Let's begin with the starting design, an 85-residue minibinder, and how it sat on its target, a Fur family ferric uptake regulator from Clostridium. Every structure and outcome here was computed, and none was measured in an assay.

The target sequence: MYTIDDIDYIRSKLKNNGYKLTRQRFQIINVINKNKKHMSIDEIYSKVKRKNIGLSTVYRNVIILEKVGILKCINISNSNYYEIECTGEHKVHVHAQCTECNKLIDIDESKLFKNWEIIMGKMEQNYNITVDSISMVVSSVCNKCSDSSDTWQDQIINK

The starting binder: EIKVLIDFEDDEATIEIRDDGKIIYIIEIDDDDDEDWPDVAILVVDLIKEGKSPEEIEESVKEFVKENNPDAKFTFRYIEDNQNQ

Computed backbone of the complex, before any changes:
Amino acid sequence: MYTIDDIDYIRSKLKNNGYKLTRQRFQIINVINKNKKHMSIDEIYSKVKRKNIGLSTVYRNVIILEKVGILKCINISNSNYYEIECTGEHKVHVHAQCTECNKLIDIDESKLFKNWEIIMGKMEQNYNITVDSISMVVSSVCNKCSDSSDTWQDQIINK
Amino acid sequence: EIKVLIDFEDDEATIEIRDDGKIIYIIEIDDDDDEDWPDVAILVVDLIKEGKSPEEIEESVKEFVKENNPDAKFTFRYIEDNQNQ
Repeated sequence: MYTIDDIDYIRSKLKNNGYKLTRQRFQIINVINKNKKHMSIDEIYSKVKRKNIGLSTVYRNVIILEKVGILKCINISNSNYYEIECTGEHKVHVHAQCTECNKLIDIDESKLFKNWEIIMGKMEQNYNITVDSISMVVSSVCNKCSDSSDTWQDQIINK
Repeated sequence: EIKVLIDFEDDEATIEIRDDGKIIYIIEIDDDDDEDWPDVAILVVDLIKEGKSPEEIEESVKEFVKENNPDAKFTFRYIEDNQNQ
């Protein structure tokens, strides 16, 4: 689901690069956004082919969407995958790492940090910079390590 | 907060308007050139924020659709569930 501001943002990104928000481009964005994780071209195509969107059309539009900054390309094992670019409210990636067991936990910043625009704005104003993204690793002790800290050698479930 | 869900089937766009997750309007329009659905969604949300009645919103959508595509068909549904304020 989208706010009107989300729709205007997507349309503006395309328009600023000479492109229109077509149904095909929006359907590709929808499929990736609904999937909540990265997708290959073939995976995107499998989700949209019954909408009469051909593979070459998917490829061309994904490249446009990456060019304009709506999608980000991730290369995994020599294969390209695409996900929604962190933009405006989603330029922030947060992980927590336990200092005792070293487990990484992906933190959903949308639930914990509502006003990242304010933080980025203060950085830009105070240091005369443009912030493209924020990547944060939070050092912590997970609850299992914390609950039995001093007397236990390993309270964390080794996964 | 007012959110929008858009789906496409053939030449039709379906626009669901939700307030705090609850569907309040469903609009279906013919939009074979992708010119109308974003502006219809924006129009409806703006009119909701202005406090317009469902009838006033429907009439505005009807006028917009007729001006941009006179042969287009549309449906407009207001989902009444304690929305009479």

The binder's first strand lay along the target's N-terminus, with a backbone hydrogen bond joining binder V4 to target Y2. Farther along, binder I6 and F8 met target F26, as did W37 from the binder's first helix. That helix also set I42 and V45 against target I4. Three binder acids, D34, E35 and D39, formed salt bridges with target R23, K20 and R11, respectively.

We'll compare each mutant with its parent, the best design up to that point.

## Mutant 1

The predicted effect of L5E+R18Y was positive, and this became the parent. Both positions, on the binder's first and second strands, touched target M1 before and after. The glutamate added a salt bridge to target K34, while binder W37 lost contact with target I7. The new charge pair may have helped, or tyrosine may have suited the methionine better, but the two substitutions weren't tested apart.

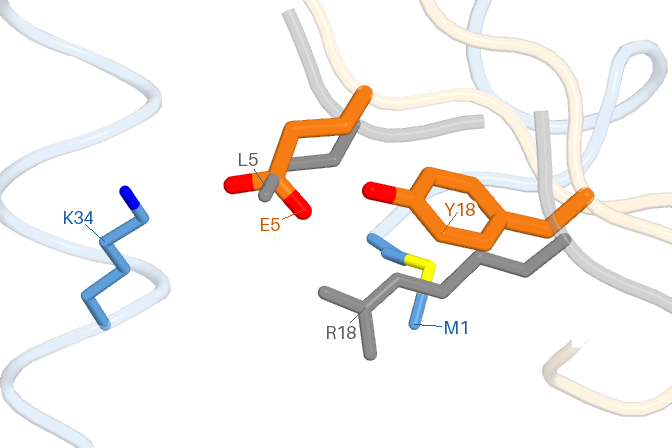
L5E+R18Y near target M1 and K34, with old side chains gray, new ones orange and target residues blue. These views use one predicted model apiece and draw its polar contacts as dashes; the description keeps to bonds found in a majority of the models.

## Mutant 2

With E35G+D39Y, computed binding went down sharply. In the parent, loop residue E35 rested against target K20, and helix residue D39 paired with target R11. The mutant couldn't be placed reliably on the target, so we have no new contacts to inspect. Removing two acids beside basic residues is a plausible cause, as are a looser loop and a bulky ring.

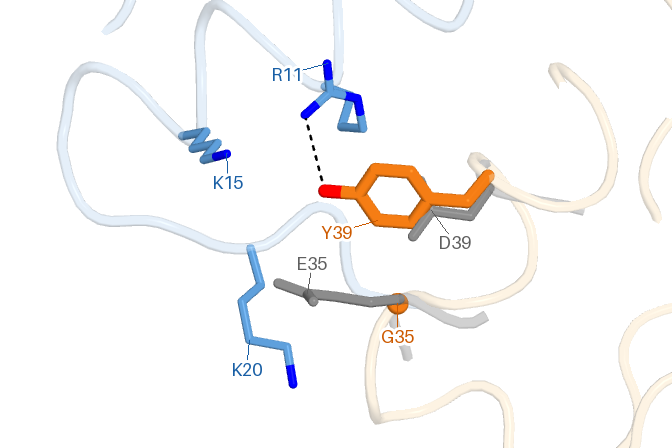
E35G+D39Y with target R11, K15 and K20.

## Mutant 3

I42R came out ahead in the prediction and was carried forward. Isoleucine at this helix position had leaned on target I4. Arginine kept that contact and added salt bridges to target D5 and D8, suggesting that its long stem could cover the hydrophobic spot while its charged tip reached the acids. Elsewhere, the backbone of binder D33 gained a hydrogen bond to target K20.

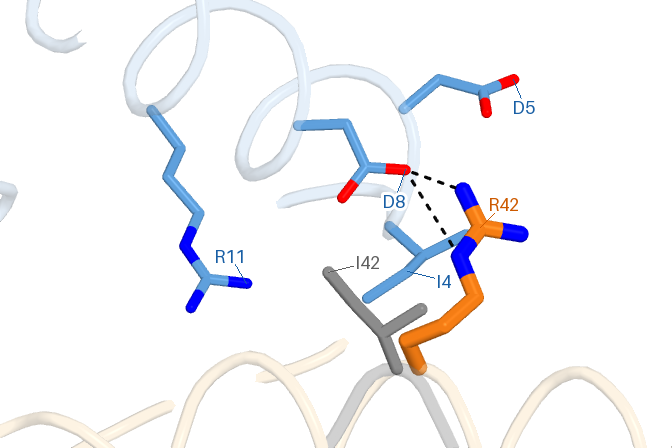
I42R with target I4, D5, D8 and R11.

## Mutant 4

Next came P38V, which was predicted to improve binding and was kept. Proline, early in the binder's helix, had touched target R11, and valine reached target I7 as well. That extra hydrophobic contact may explain the gain, though other things shifted too. Binder E9 paired with target K51 and binder E35 settled against target R11 and K20, while binder D33 and D34 lost hydrogen bonds to the target.

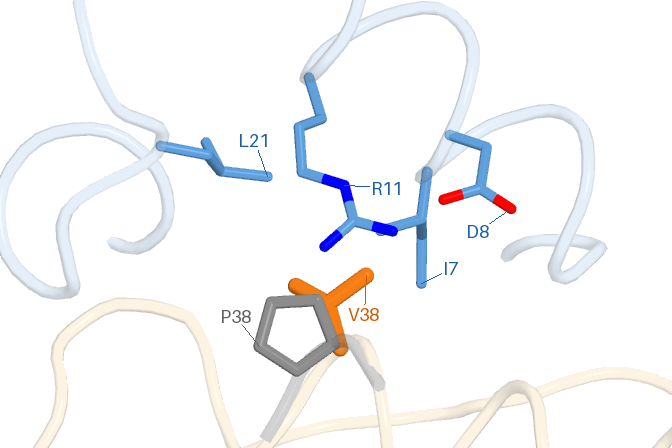
P38V among target I7, D8, R11 and L21.

## Mutant 5

E1S+D10E left computed binding about the same, so the parent stayed. Serine gave up the contact between the binder's first residue and target T3. At loop position 10, the hydrogen bond to target R23 came from the binder's backbone, which is presumably why either acid could supply it.

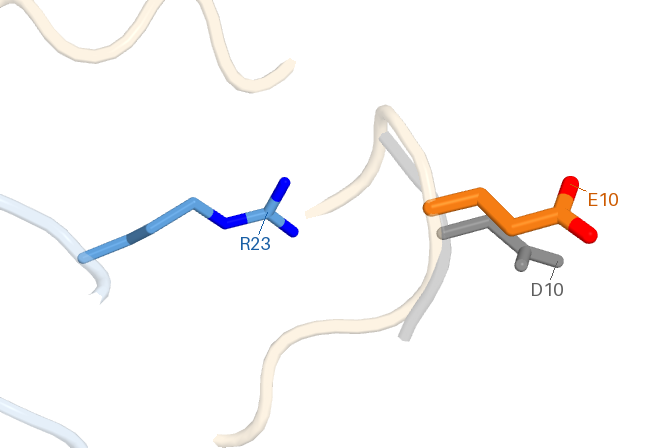
D10E beside target R23.

## Mutant 6

K3E+E16N+T75S came out roughly level in the prediction and wasn't kept. On the first strand, lysine had lain across target M1, Y2 and T3, whereas glutamate met only M1. The other two strand positions had no stable target contact before or after. A salt bridge from binder D7 to target K51 also disappeared, so it apparently mattered little.

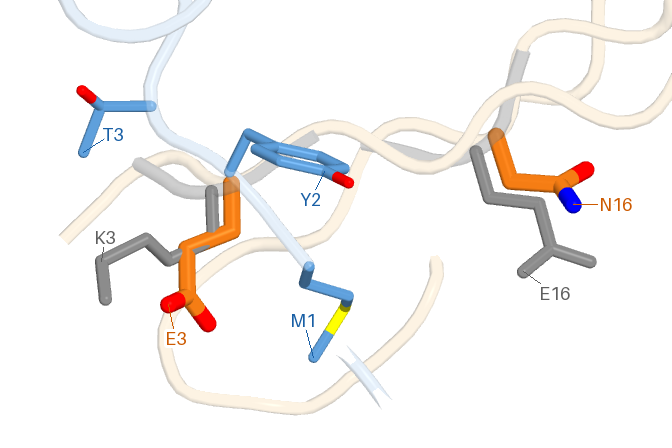
K3E+E16N, shown with target M1, Y2 and T3.

## Mutant 7

V4L+D7G+W37K was far inferior by the score. Leucine preserved the strand's backbone bond to target Y2 and its contact with I7, and also reached target I4. Glycine dropped the bridge to target K51. In the helix, tryptophan had covered target I7, L21 and F26, but lysine found no lasting partner. Bridges to target K34 and D5 went too, although binder E35 gained one to R11.

Uncovering that hydrophobic patch is the natural suspect, since the K51 bridge had seemed dispensable. Still, glycine can destabilize a strand, and we can't assign the blame to one substitution.

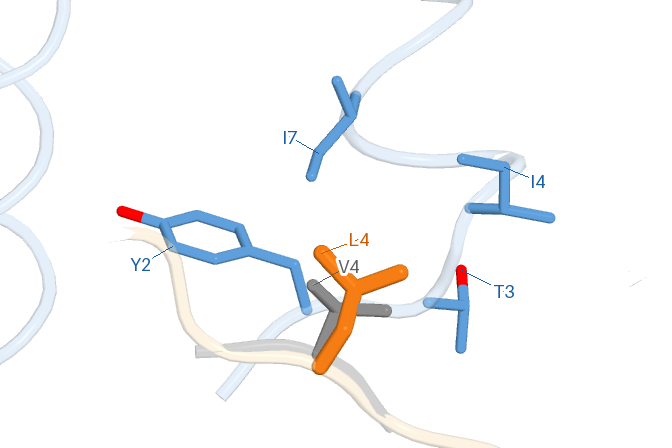
V4L with target Y2, T3, I4 and I7.

## Mutant 8

For E9D, the predicted effect was neutral, and the parent stood. The strand's glutamate had paired with target K51, while the shorter aspartate only grazed target R23. Here again, a bridge to K51 seemed to be worth little.

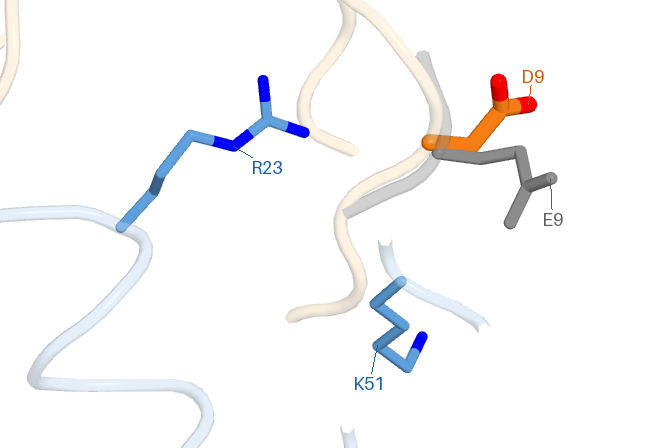
E9D with target R23 and K51.

## Mutant 9

R42M was predicted to impair binding. Methionine still lay against target I4 and also touched D8, but it couldn't form arginine's salt bridges to target D5 and D8. Arginine had now beaten both isoleucine and methionine at this helix position, which points to its charge as the advantage.

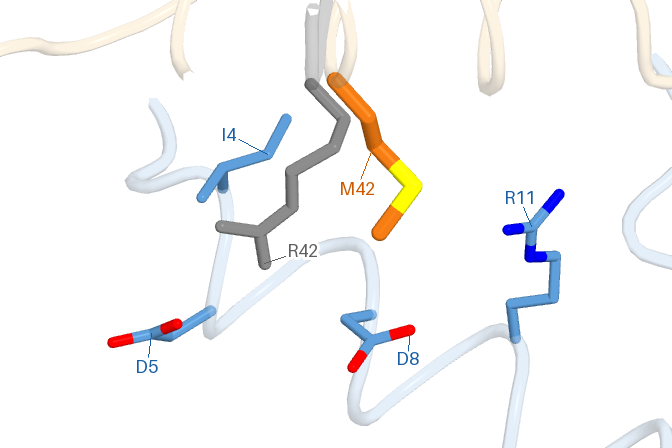
R42M with target I4, D5, D8 and R11.

## Mutant 10

D39T+Q83L came out behind in the prediction. The helix's aspartate had formed a salt bridge with target R11, which threonine merely brushed, and binder E35 lost its contact with target K20. Position 83, in the binder's tail, had no regular partner on the target in either form. The missing bridge is the likelier cause, consistent with mutant 2, though neither mutant changed D39 alone.

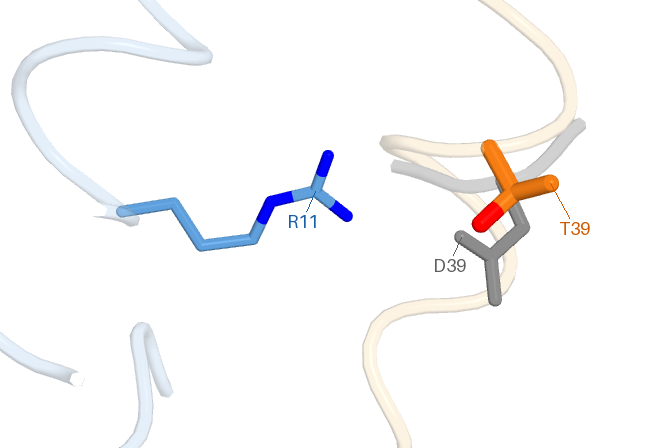
D39T beside target R11.

## Mutant 11

Computed binding went down with E1N+F8T+E35S. Asparagine lost the contact with target T3. The strand's phenylalanine had spread over target R23, F26 and Q27; threonine still touched the first two and made hydrogen bonds to R23 and Q27. In the loop, serine replaced glutamate's contacts with target R11, K20 and L21 by a backbone bond to R11.

The binder also lost its links from positions 7 and 8 to target K51, and from D10 to target R23. Perhaps a small polar group couldn't stand in for the ring, but that substitution wasn't isolated.

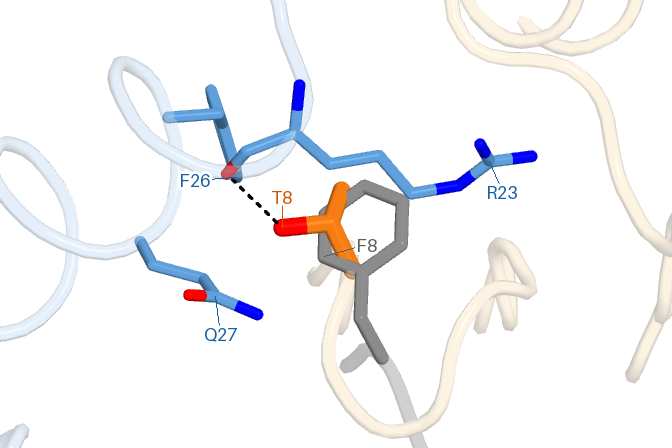
F8T with target R23, F26 and Q27.

## Mutant 12

E35P was about even with the parent by the score and wasn't adopted. Proline gave up the loop glutamate's contacts with target R11, K20 and L21, and binder W37 slipped off L21. Meanwhile, binder D33 and D36 formed salt bridges with target K20 and R11, so neighboring acids may have compensated.

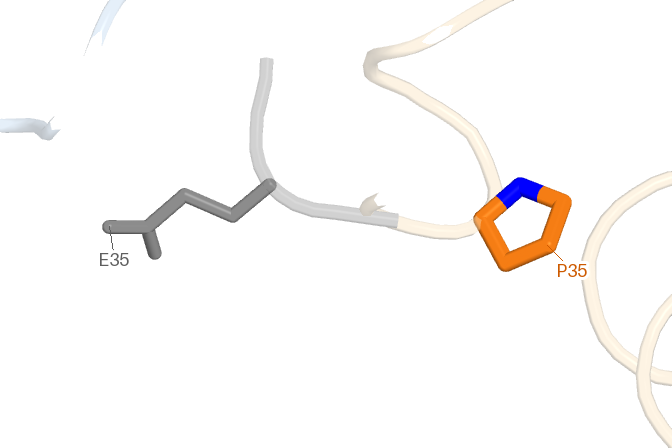
E35P, with the old binder laid onto the new pose and no target residue near enough to draw.

## Mutant 13

K3F made no appreciable difference to predicted binding, and the lysine stayed. Both side chains stretched from the first strand across target M1, Y2 and T3. Together with mutant 6, this suggests a position that tolerated quite different chemistry.

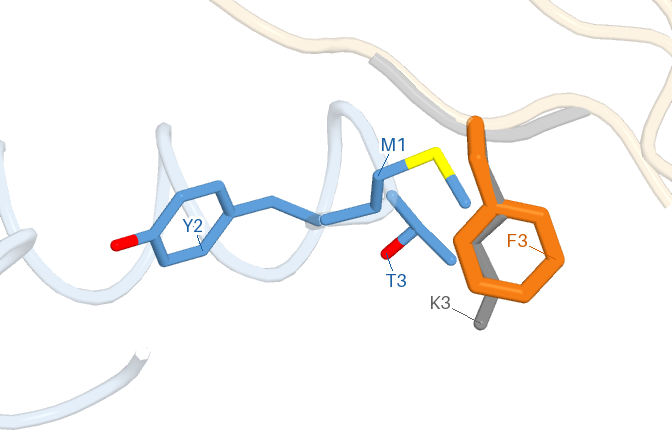
K3F with target M1, Y2 and T3.

## Mutant 14

E12M+D32P+E35R was superior by the score and became the parent. Position 12, on the second strand, only skimmed target R23 before and after, and loop position 32 went from no stable contact to a similar light touch. Arginine at 35 scarcely reached target K20, giving up glutamate's contacts with R11 and L21.

Those direct contacts don't explain the gain. Nearby, however, binder D33 recovered its backbone bond to target K20, and binder D34 its hydrogen bond and close fit with R23, while the bridge from binder E9 to target K51 was lost. The loop may have taken a more suitable shape, though no single substitution can claim the credit.

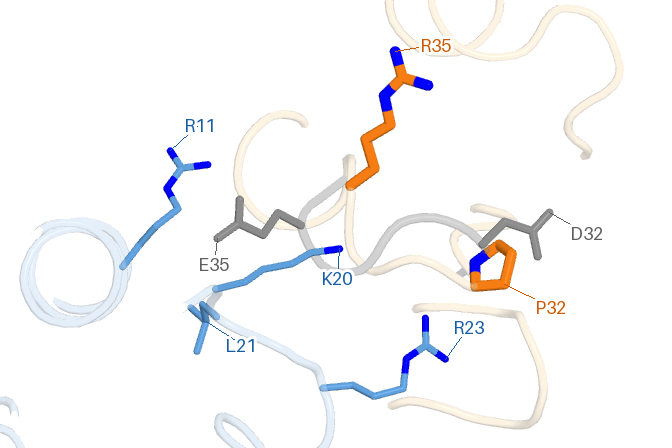
D32P+E35R with target R11, K20, L21 and R23.

## Mutant 15

The predicted effect of V45W was strongly negative. Both valine and tryptophan touched target I4 from the helix, but the mutant lost the hydrogen bonds from binder D33 and D34 to target K20 and R23. The large ring may have had too little room, shifting the binder enough to disturb the loop.

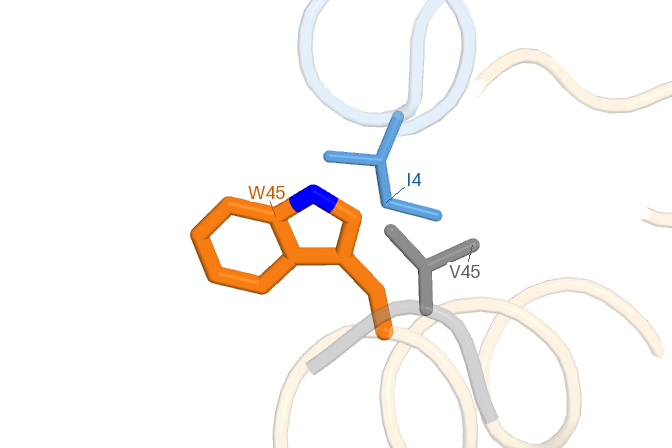
V45W beside target I4.

## What this target wants

The best design was mutant 14, carrying L5E+E12M+R18Y+D32P+E35R+P38V+I42R. It came out far ahead of the start in the prediction, with a confidently modelled interface.

Its sequence: EIKVEIDFEDDMATIEIYDDGKIIYIIEIDDPDDRDWVDVARLVVDLIKEGKSPEEIEESVKEFVKENNPDAKFTFRYIEDNQNQ

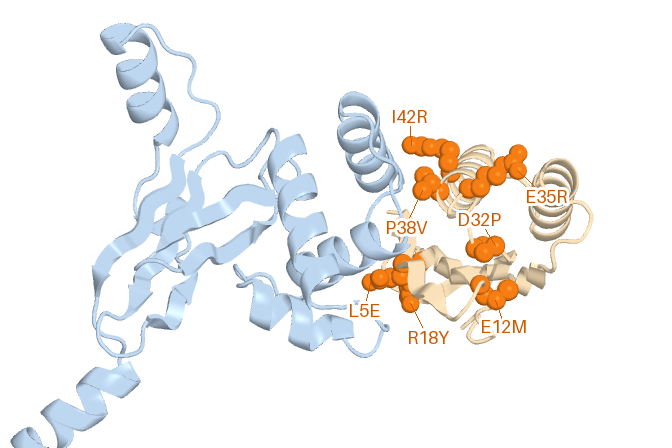
The whole final complex, with the target pale blue, the binder pale orange and side chains that differ from the start as orange spheres.

So what should we take away? The predictions favored a binder strand bonded through V4 to target Y2, with hydrophobic I6, F8 and W37 covering the region around target L21, R23 and F26. Along the helix, they favored compact valines at 38 and 45, facing target I7 and I4. They also favored matched charges, with an arginine at 42 for target D5 and D8 and an acid at 39 for target R11, plus a loop holding D33 and D34 against target K20 and R23.

Binder positions 3, 9 and 35 looked forgiving. The predictions argued against a bulky ring at 45 or an uncharged residue at 42. With less certainty, because those substitutions came in groups, they also argued against losing the acid at 39 or trading the aromatics at 8 and 37 for polar side chains.